The target is an IclR-ED domain-containing protein from a Deltaproteobacteria bacterium.

Target sequence: MALIDDPTVVASLLTQMEAQLPISAQVTPEVRHMLRARKVLIPAHRRVQIEHVMYAGDEGGIVCGLAFPGSSREAVVISLTHLRIAAAHPLANAIREYQRTRVHKLSQSR

Starting minibinder: MTKKQIKELAELLNKIVKEHNKKHPKQAEVSISISGPYGNELFIHIEGDDPDGLKEKLIEAIKEFLKKQ

Predicted structure:
């Protein structure tokens, strides 16, 4: 069996993120390109709020529903691996470790 | 998500939009895109008079759909 995510890590992280929503995140240039390609207008500020966290199975990973300051007309769900969480956030280390591990596993085609 | 799962989710979301539009004299224009190498990127843009209500319904439907997978 070739799992990408550790199910125990996912269950724990989802519970902790859910309890602390909303979570502020930075929109990377990669995310801005993805949004622009879909004709989704984003605020100039680049900061977004994670308002929902969901699990898209092992293949899709943890995904986040985003809210954009100043706009209520966009609903965006993207992988947690595309977001950068502030180092001061209580979950920053757990989120970063999940992101690092998942990106590594995906690069191995496992 | 597989191509089949993507089609199922799109059909579910479009049904919610149609029911929403029955209750509103000026219908919302809704663009729904589900993409990415793992079918885990969803982009929804809503033009219309009641975007917050529709947005929450669509997000909740996505959450419930993903739980069933």
């Amino acid at each position: 069996m070739a799992l990408i995510d550790d199910p125990t890590v996912v269950a724990s992280l989802l519970t902790q993120m859910e309890a602390q929503l909303p979570i502020s995140a930075q929109v990377t240039p990669e995310v801005r390109h993805m949004l622009r390609a879909r004709k989704v207008l984003i605020p100039a500020h680049r900061r977004v709020q994670i308002e929902h966290v969901m699990y898209a199975g092992d293949e899709g990973g943890i995904v986040c529903g985003l809210a954009f300051p100043g706009s209520s007309r966009e609903a965006v769900v993207i992988s947690l691996t595309h977001l950068r969480i502030a180092a001061a956030h209580p979950l920053a280390n757990a989120i970063r470790e999940y992101q690092r591990t998942r990106v590594h596993k995906l690069s191995q085609s496992r | 998500m597989t191509k089949k799962q993507i089609k199922e989710l799109a059909e579910l979301l479009n049904k919610i939009v149609k029911e929403h539009n029955k209750k509103h004299p000026k219908q919302a224009e809704v663009s729904i895109s589900i993409s990415g190498p793992y079918g885990n990127e969803l982009f929804i843009h809503i033009e219309g008079d009641d975007p917050d209500g529709l947005k929450e319904k669509l997000i909740e439907a996505i959450k419930e759909f993903l739980k069933k997978q």

All structures described here, and every gain, loss or tie in affinity, come from computation rather than measurement.

The first candidate, L42F+I59W, ranked worse than the starting design. Binder F42 kept the leucine's backbone hydrogen bond and packing with target V77. On the binder's second helix, W59 reached beyond target H52 and A75 to M54, G65 and V77. However, binder S35 lost its hydrogen bond to target R38, and binder F43 left target M34, so the added bulk may have disturbed the fit elsewhere.

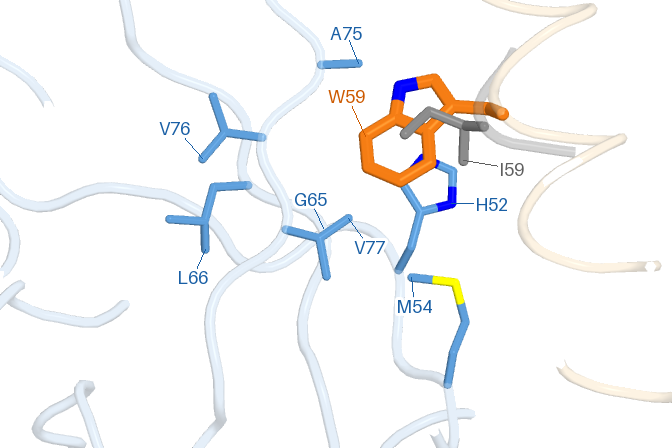
I59W near target H52, M54, A75 and V77, with the old side chain gray, the new one orange and target residues blue. Dashes in these pictures mark polar contacts in a single prediction; a bond that most other predictions lack is treated as absent in the text.

With N40M+D52E+K55R, predicted affinity decreased sharply. On the binder's second strand, M40 traded a hydrogen bond to the target's G60 backbone for contacts with V63 and S79. R55 added hydrogen bonds to the backbones of target L66 and E74, while position 52 stayed uninvolved. Binder S33 and S35 both lost their bonds to target R38, which may have offset the gains.

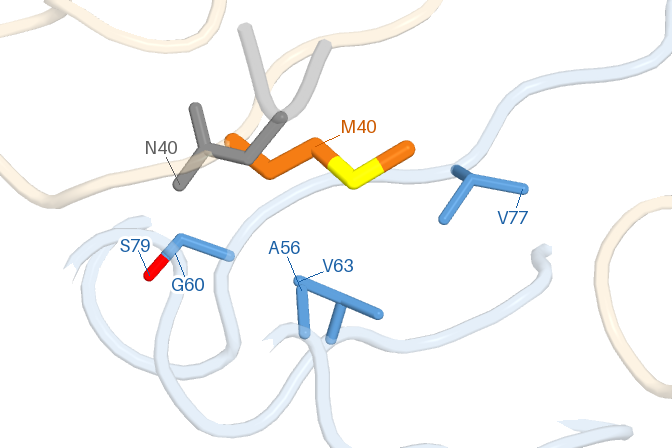
N40M with target G60, V63 and S79.

E41Y+D52N+L66H was strongly disfavored by the calculation. Y41 extended from target M34 to I78 and H82, binder N40 exchanged target G60 for S79, and N52 made no steady contact. H66 added target Y55, but placing a polar ring against target M54 and A56 may have been costly.

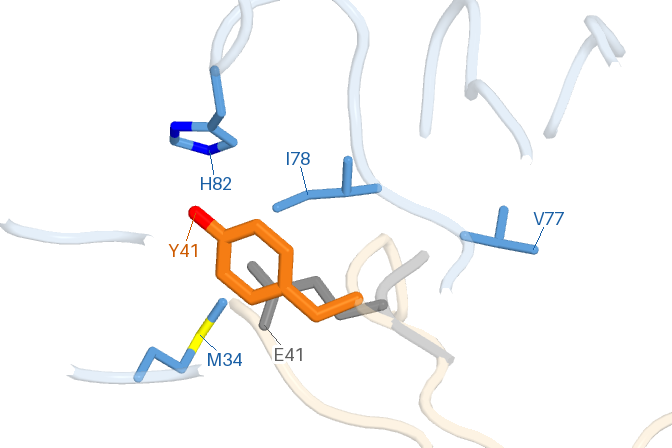
E41Y beside target M34, I78 and H82.

E41F+E47D+K63E also ranked far below the start. F41 spread across target M34, L35, R38, V76 and I78, the patch that binder F43 already used, and F43 lost M34. The two rings may have competed for room. D47 gave up a faint contact with target R73, and E63 still lay against target M54.

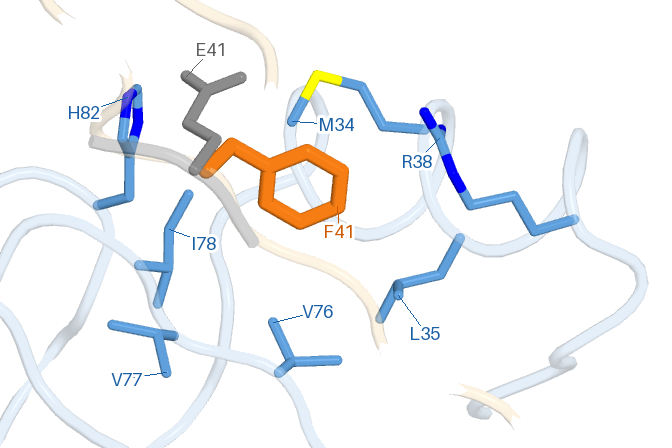
E41F among target M34, L35, R38, V76 and I78.

E56Y+L66R brought a large decrease in predicted affinity. Y56 removed a negative charge near target E51 but found no partner, and binder S35 lost its bond to target R38. R66 still rested on target M54 and A56, a nonpolar surface that probably suits leucine better than a charged group.

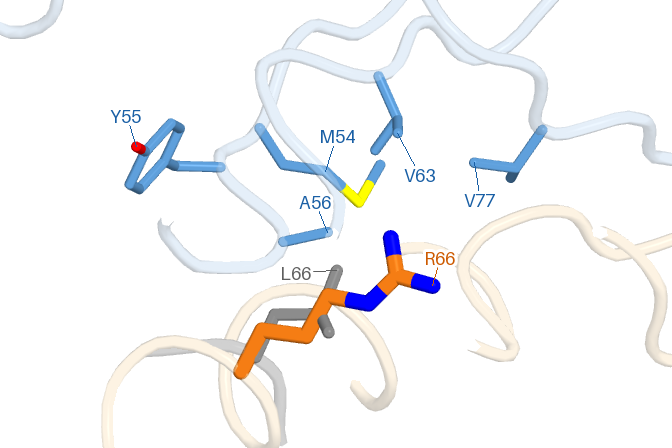
L66R next to target M54 and A56.

P51I increased predicted affinity and became the current lead. The proline, in a binder loop, had made no steady contact. Isoleucine formed a backbone hydrogen bond with target S72 and packed against R73 and E74, plausibly helped by the backbone NH that proline lacks. The pose also shifted, so that binder I46 now paired with target A75 instead of R73.

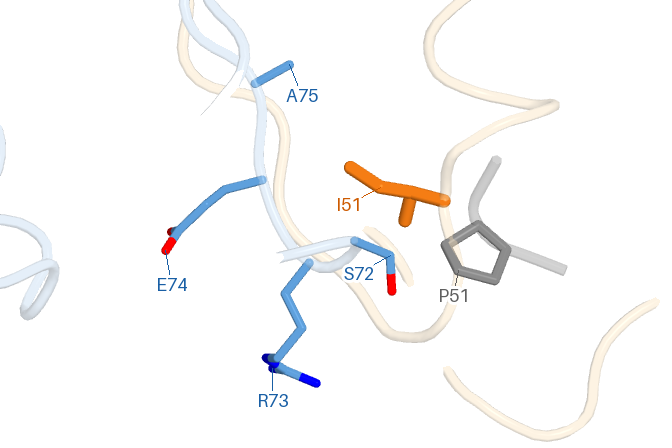
P51I alongside target S72, R73, E74 and A75.

The calculation favored P37L+I46V, and both mutations were carried forward. On the binder's first strand, P37 had only grazed target E30 and H82, whereas L37 settled against the hydrophobic M34 and I78. V46 kept the backbone bond to target A75 but no longer packed on it. The leucine looks the likelier contributor, although neither mutation was tried alone.

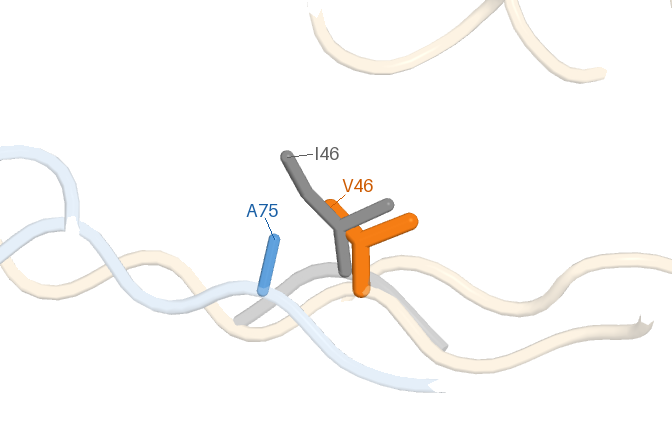
I46V opposite target A75.

F43M+E47I+G48S ranked much worse than the current lead, and the pose moved. F43 had covered target L35, R38, V76 and I78, while the slimmer methionine reached only M34 and I78. I47 left the like-charged target E74 for V40. S48 lost the glycine's backbone bond to target R73, and binder I51 lost its own to target S72, suggesting that the loop had come loose.

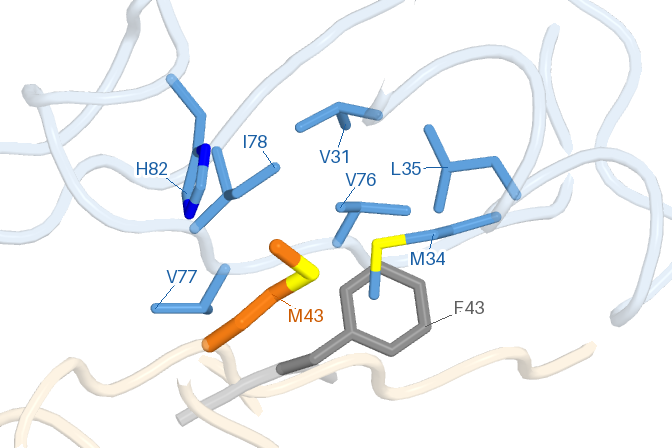
F43M with target M34, L35, V76 and I78.

Predicted affinity rose with E29P+D49E+D52N, which became the current lead. Position 29 remained off the interface, and E49 gave up the aspartate's salt bridge with target R73. N52 packed more closely on target S72, binder I51 gained target A75, and binder E47 no longer crowded target E74. A better-seated loop may explain the increase, but no single mutation can be credited.

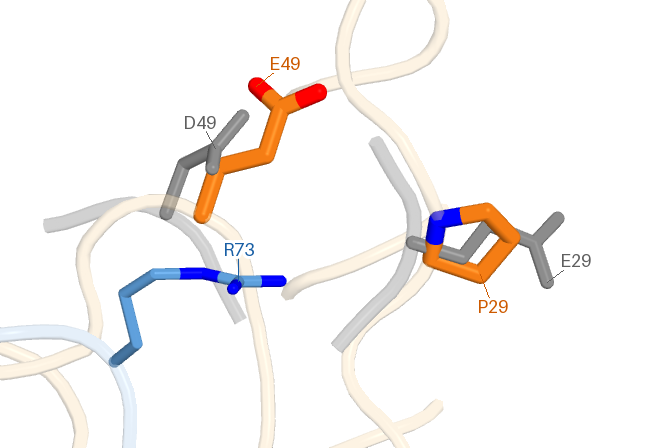
D49E and E29P, shown with target R73.

E56D left predicted affinity essentially unchanged and was not kept. The shorter side chain lost a hydrogen bond to target H52 but also withdrew from the negative charge of target E51. These effects may have cancelled.

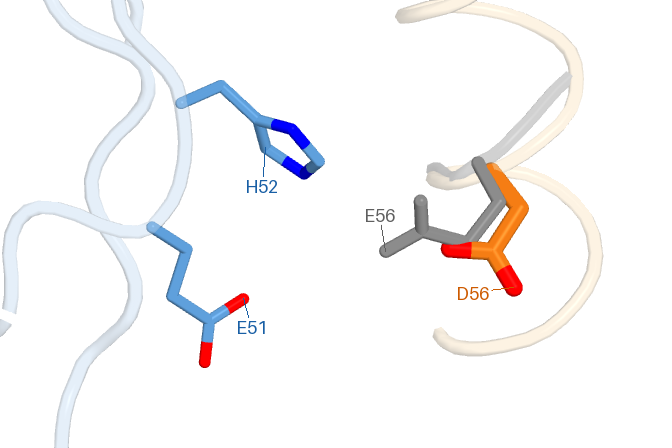
E56D near target E51 and H52.

I51V tied with the current lead, which stayed in place. Valine preserved the backbone bond to target S72 and the packing on R73 and E74, losing only A75. The isoleucine's extra carbon therefore seemed dispensable.

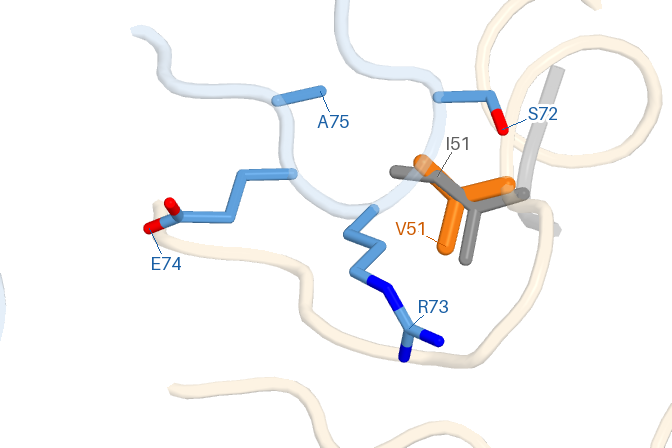
I51V against target S72, R73, E74 and A75.

L42Q caused a steep drop in predicted affinity. The leucine had only brushed target V77, I78 and S79, and glutamine's contacts were similarly faint. Yet binder L37 lost target M34 and I78, and binder M1 lost target A56. The leucine may support the binder's own core, holding other side chains in position.

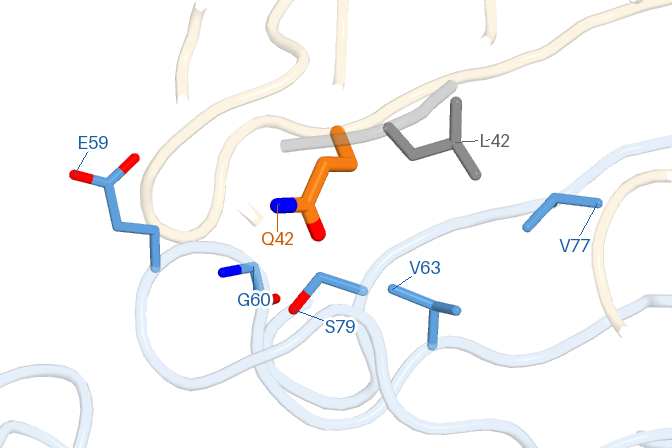
L42Q near target G60, V63, V77 and S79.

The calculation was indifferent to M1N, so methionine stayed. Asparagine gave up the packing on target A56, which suggests that this contact at the binder's N-terminus contributed little.

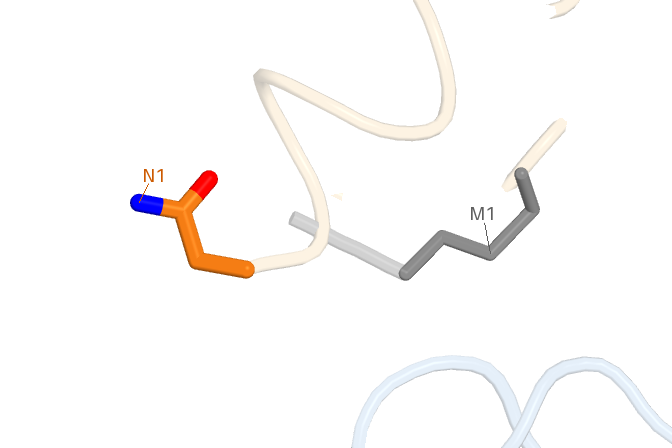
M1N, with the old binder laid onto the new pose and no target residue close enough to draw.

I44M ranked about level with the current lead and was set aside. Methionine retained both the backbone bond and the packing with target V77, while nearby contacts were reshuffled. This strand position apparently accepted either hydrophobic side chain.

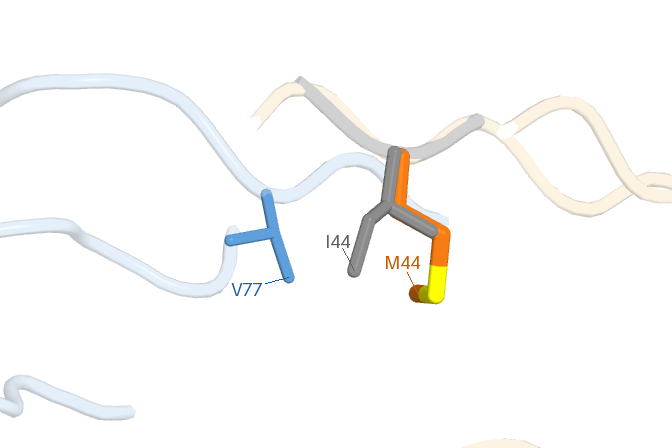
I44M beside target V77.

Y38E+F43W+V46I lowered predicted affinity. Position 38 was peripheral, and glutamate kept only a faint contact with target R110. I46 held the same backbone bond to target A75 as valine. W43 retained target L35, R38 and I78 but lost V76, hinting that the larger ring fitted less well.

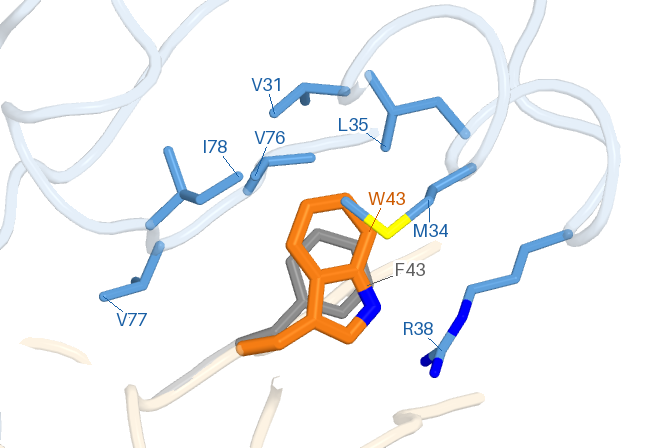
F43W among target L35, R38, V76 and I78.

E41T+I44E was heavily disfavored, and no reliable pose emerged, so its contacts could not be read. In the current lead, E41 hydrogen-bonded to target H82 and I44 lay against target V77. A charge at this hydrophobic strand position could plausibly disrupt the pairing, though the threonine may share the blame.

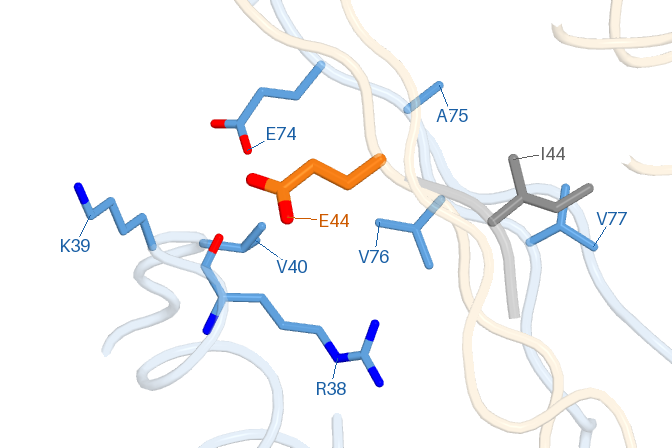
I44E laid onto the earlier design's pose, near target A75, V76 and V77.

E47K made no appreciable difference to the ranking and was not adopted. The glutamate had skimmed target R73 and E74. Lysine packed against E74 without forming a salt bridge, so the charge reversal apparently gained little.

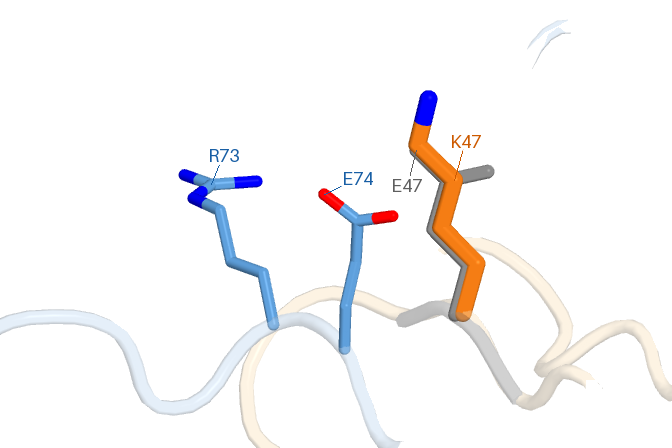
E47K next to target R73 and E74.

Predicted affinity held steady with E47I+E49M+E56D, leaving the current lead in place. I47 packed on target E74, M49 was as loosely engaged with target S72 and R73 as the glutamate, and D56 again withdrew from target E51 and H52. This tolerance suggests that the earlier F43M+E47I+G48S candidate had suffered mainly from its other mutations.

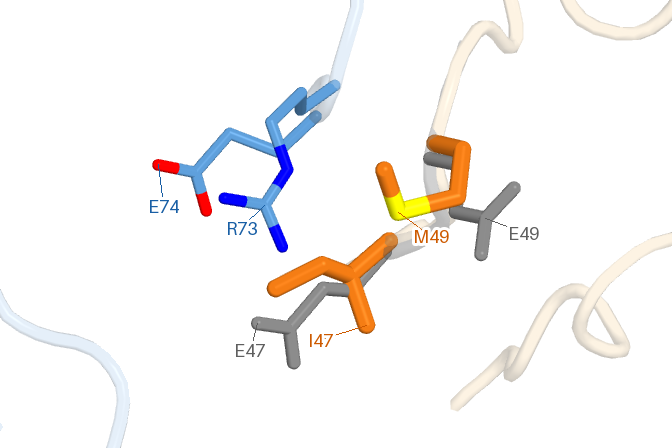
E47I and E49M with target R73 and E74.

G48V+I51D ranked worse than the current lead. V48 kept a backbone bond to target R73 and added packing there. D51, however, lost both the bond to target S72 and the packing on R73 through A75, and binder K55 lost its salt bridge with target E51. Aspartate has a backbone NH too, so position 51 probably also needed a nonpolar side chain, although G48V may have contributed.

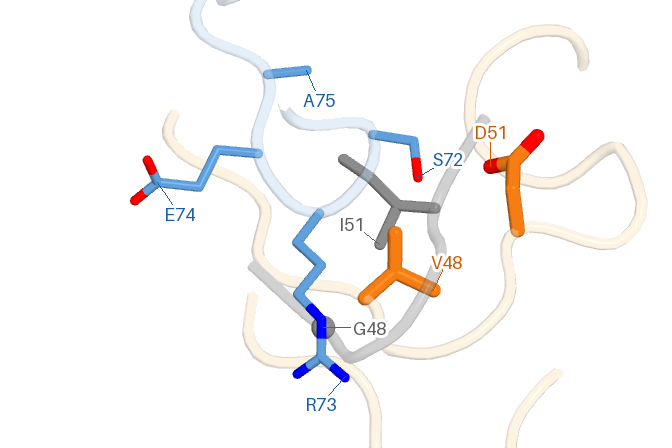
I51D and G48V near target S72, R73, E74 and A75.

The best design overall combined E29P, P37L, I46V, D49E, P51I and D52N. It ranked far better than the start, with a confidently predicted interface.

Final sequence: MTKKQIKELAELLNKIVKEHNKKHPKQAPVSISISGLYGNELFIHVEGEDINGLKEKLIEAIKEFLKKQ

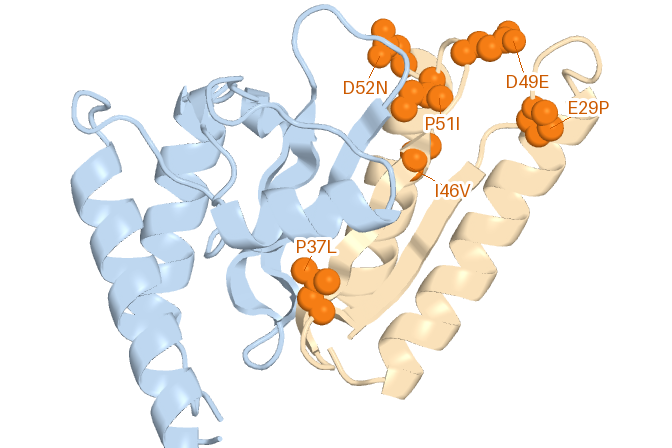
The whole final complex, with the target pale blue, the binder pale orange and side chains that differ from the start as orange spheres.

For this target, the predictions favor a binder that pairs backbone to backbone along the exposed strand and its adjoining loop, with binder positions 44, 46, 48 and 51 meeting target V77, A75, R73 and S72. They favor isoleucine or methionine at 44 and isoleucine or valine at 51, and the best design kept glycine at 48.

Hydrophobic packing flanks this pairing. On one side, binder L37 and F43 cover target M34, L35, R38, V76 and I78. On the other, binder I59, I62 and L66 rest on target H52, M54 and A56. Leucine at 42 appears important despite its faint contacts. Polar links complete the modelled interface, joining binder S35, E41, H45 and K55 to target R38, H82, E74 and E51, respectively.

The calculations argue against glutamine at 42 and proline at 51. Less directly, because these came with other mutations, they disfavor charges at 44 and 51, polar or charged residues at 66, extra aromatic bulk at 41, 42 or 59, and replacing F43. Positions 1, 47, 49 and 56 tolerated change, and added contacts alone were a poor guide to predicted affinity.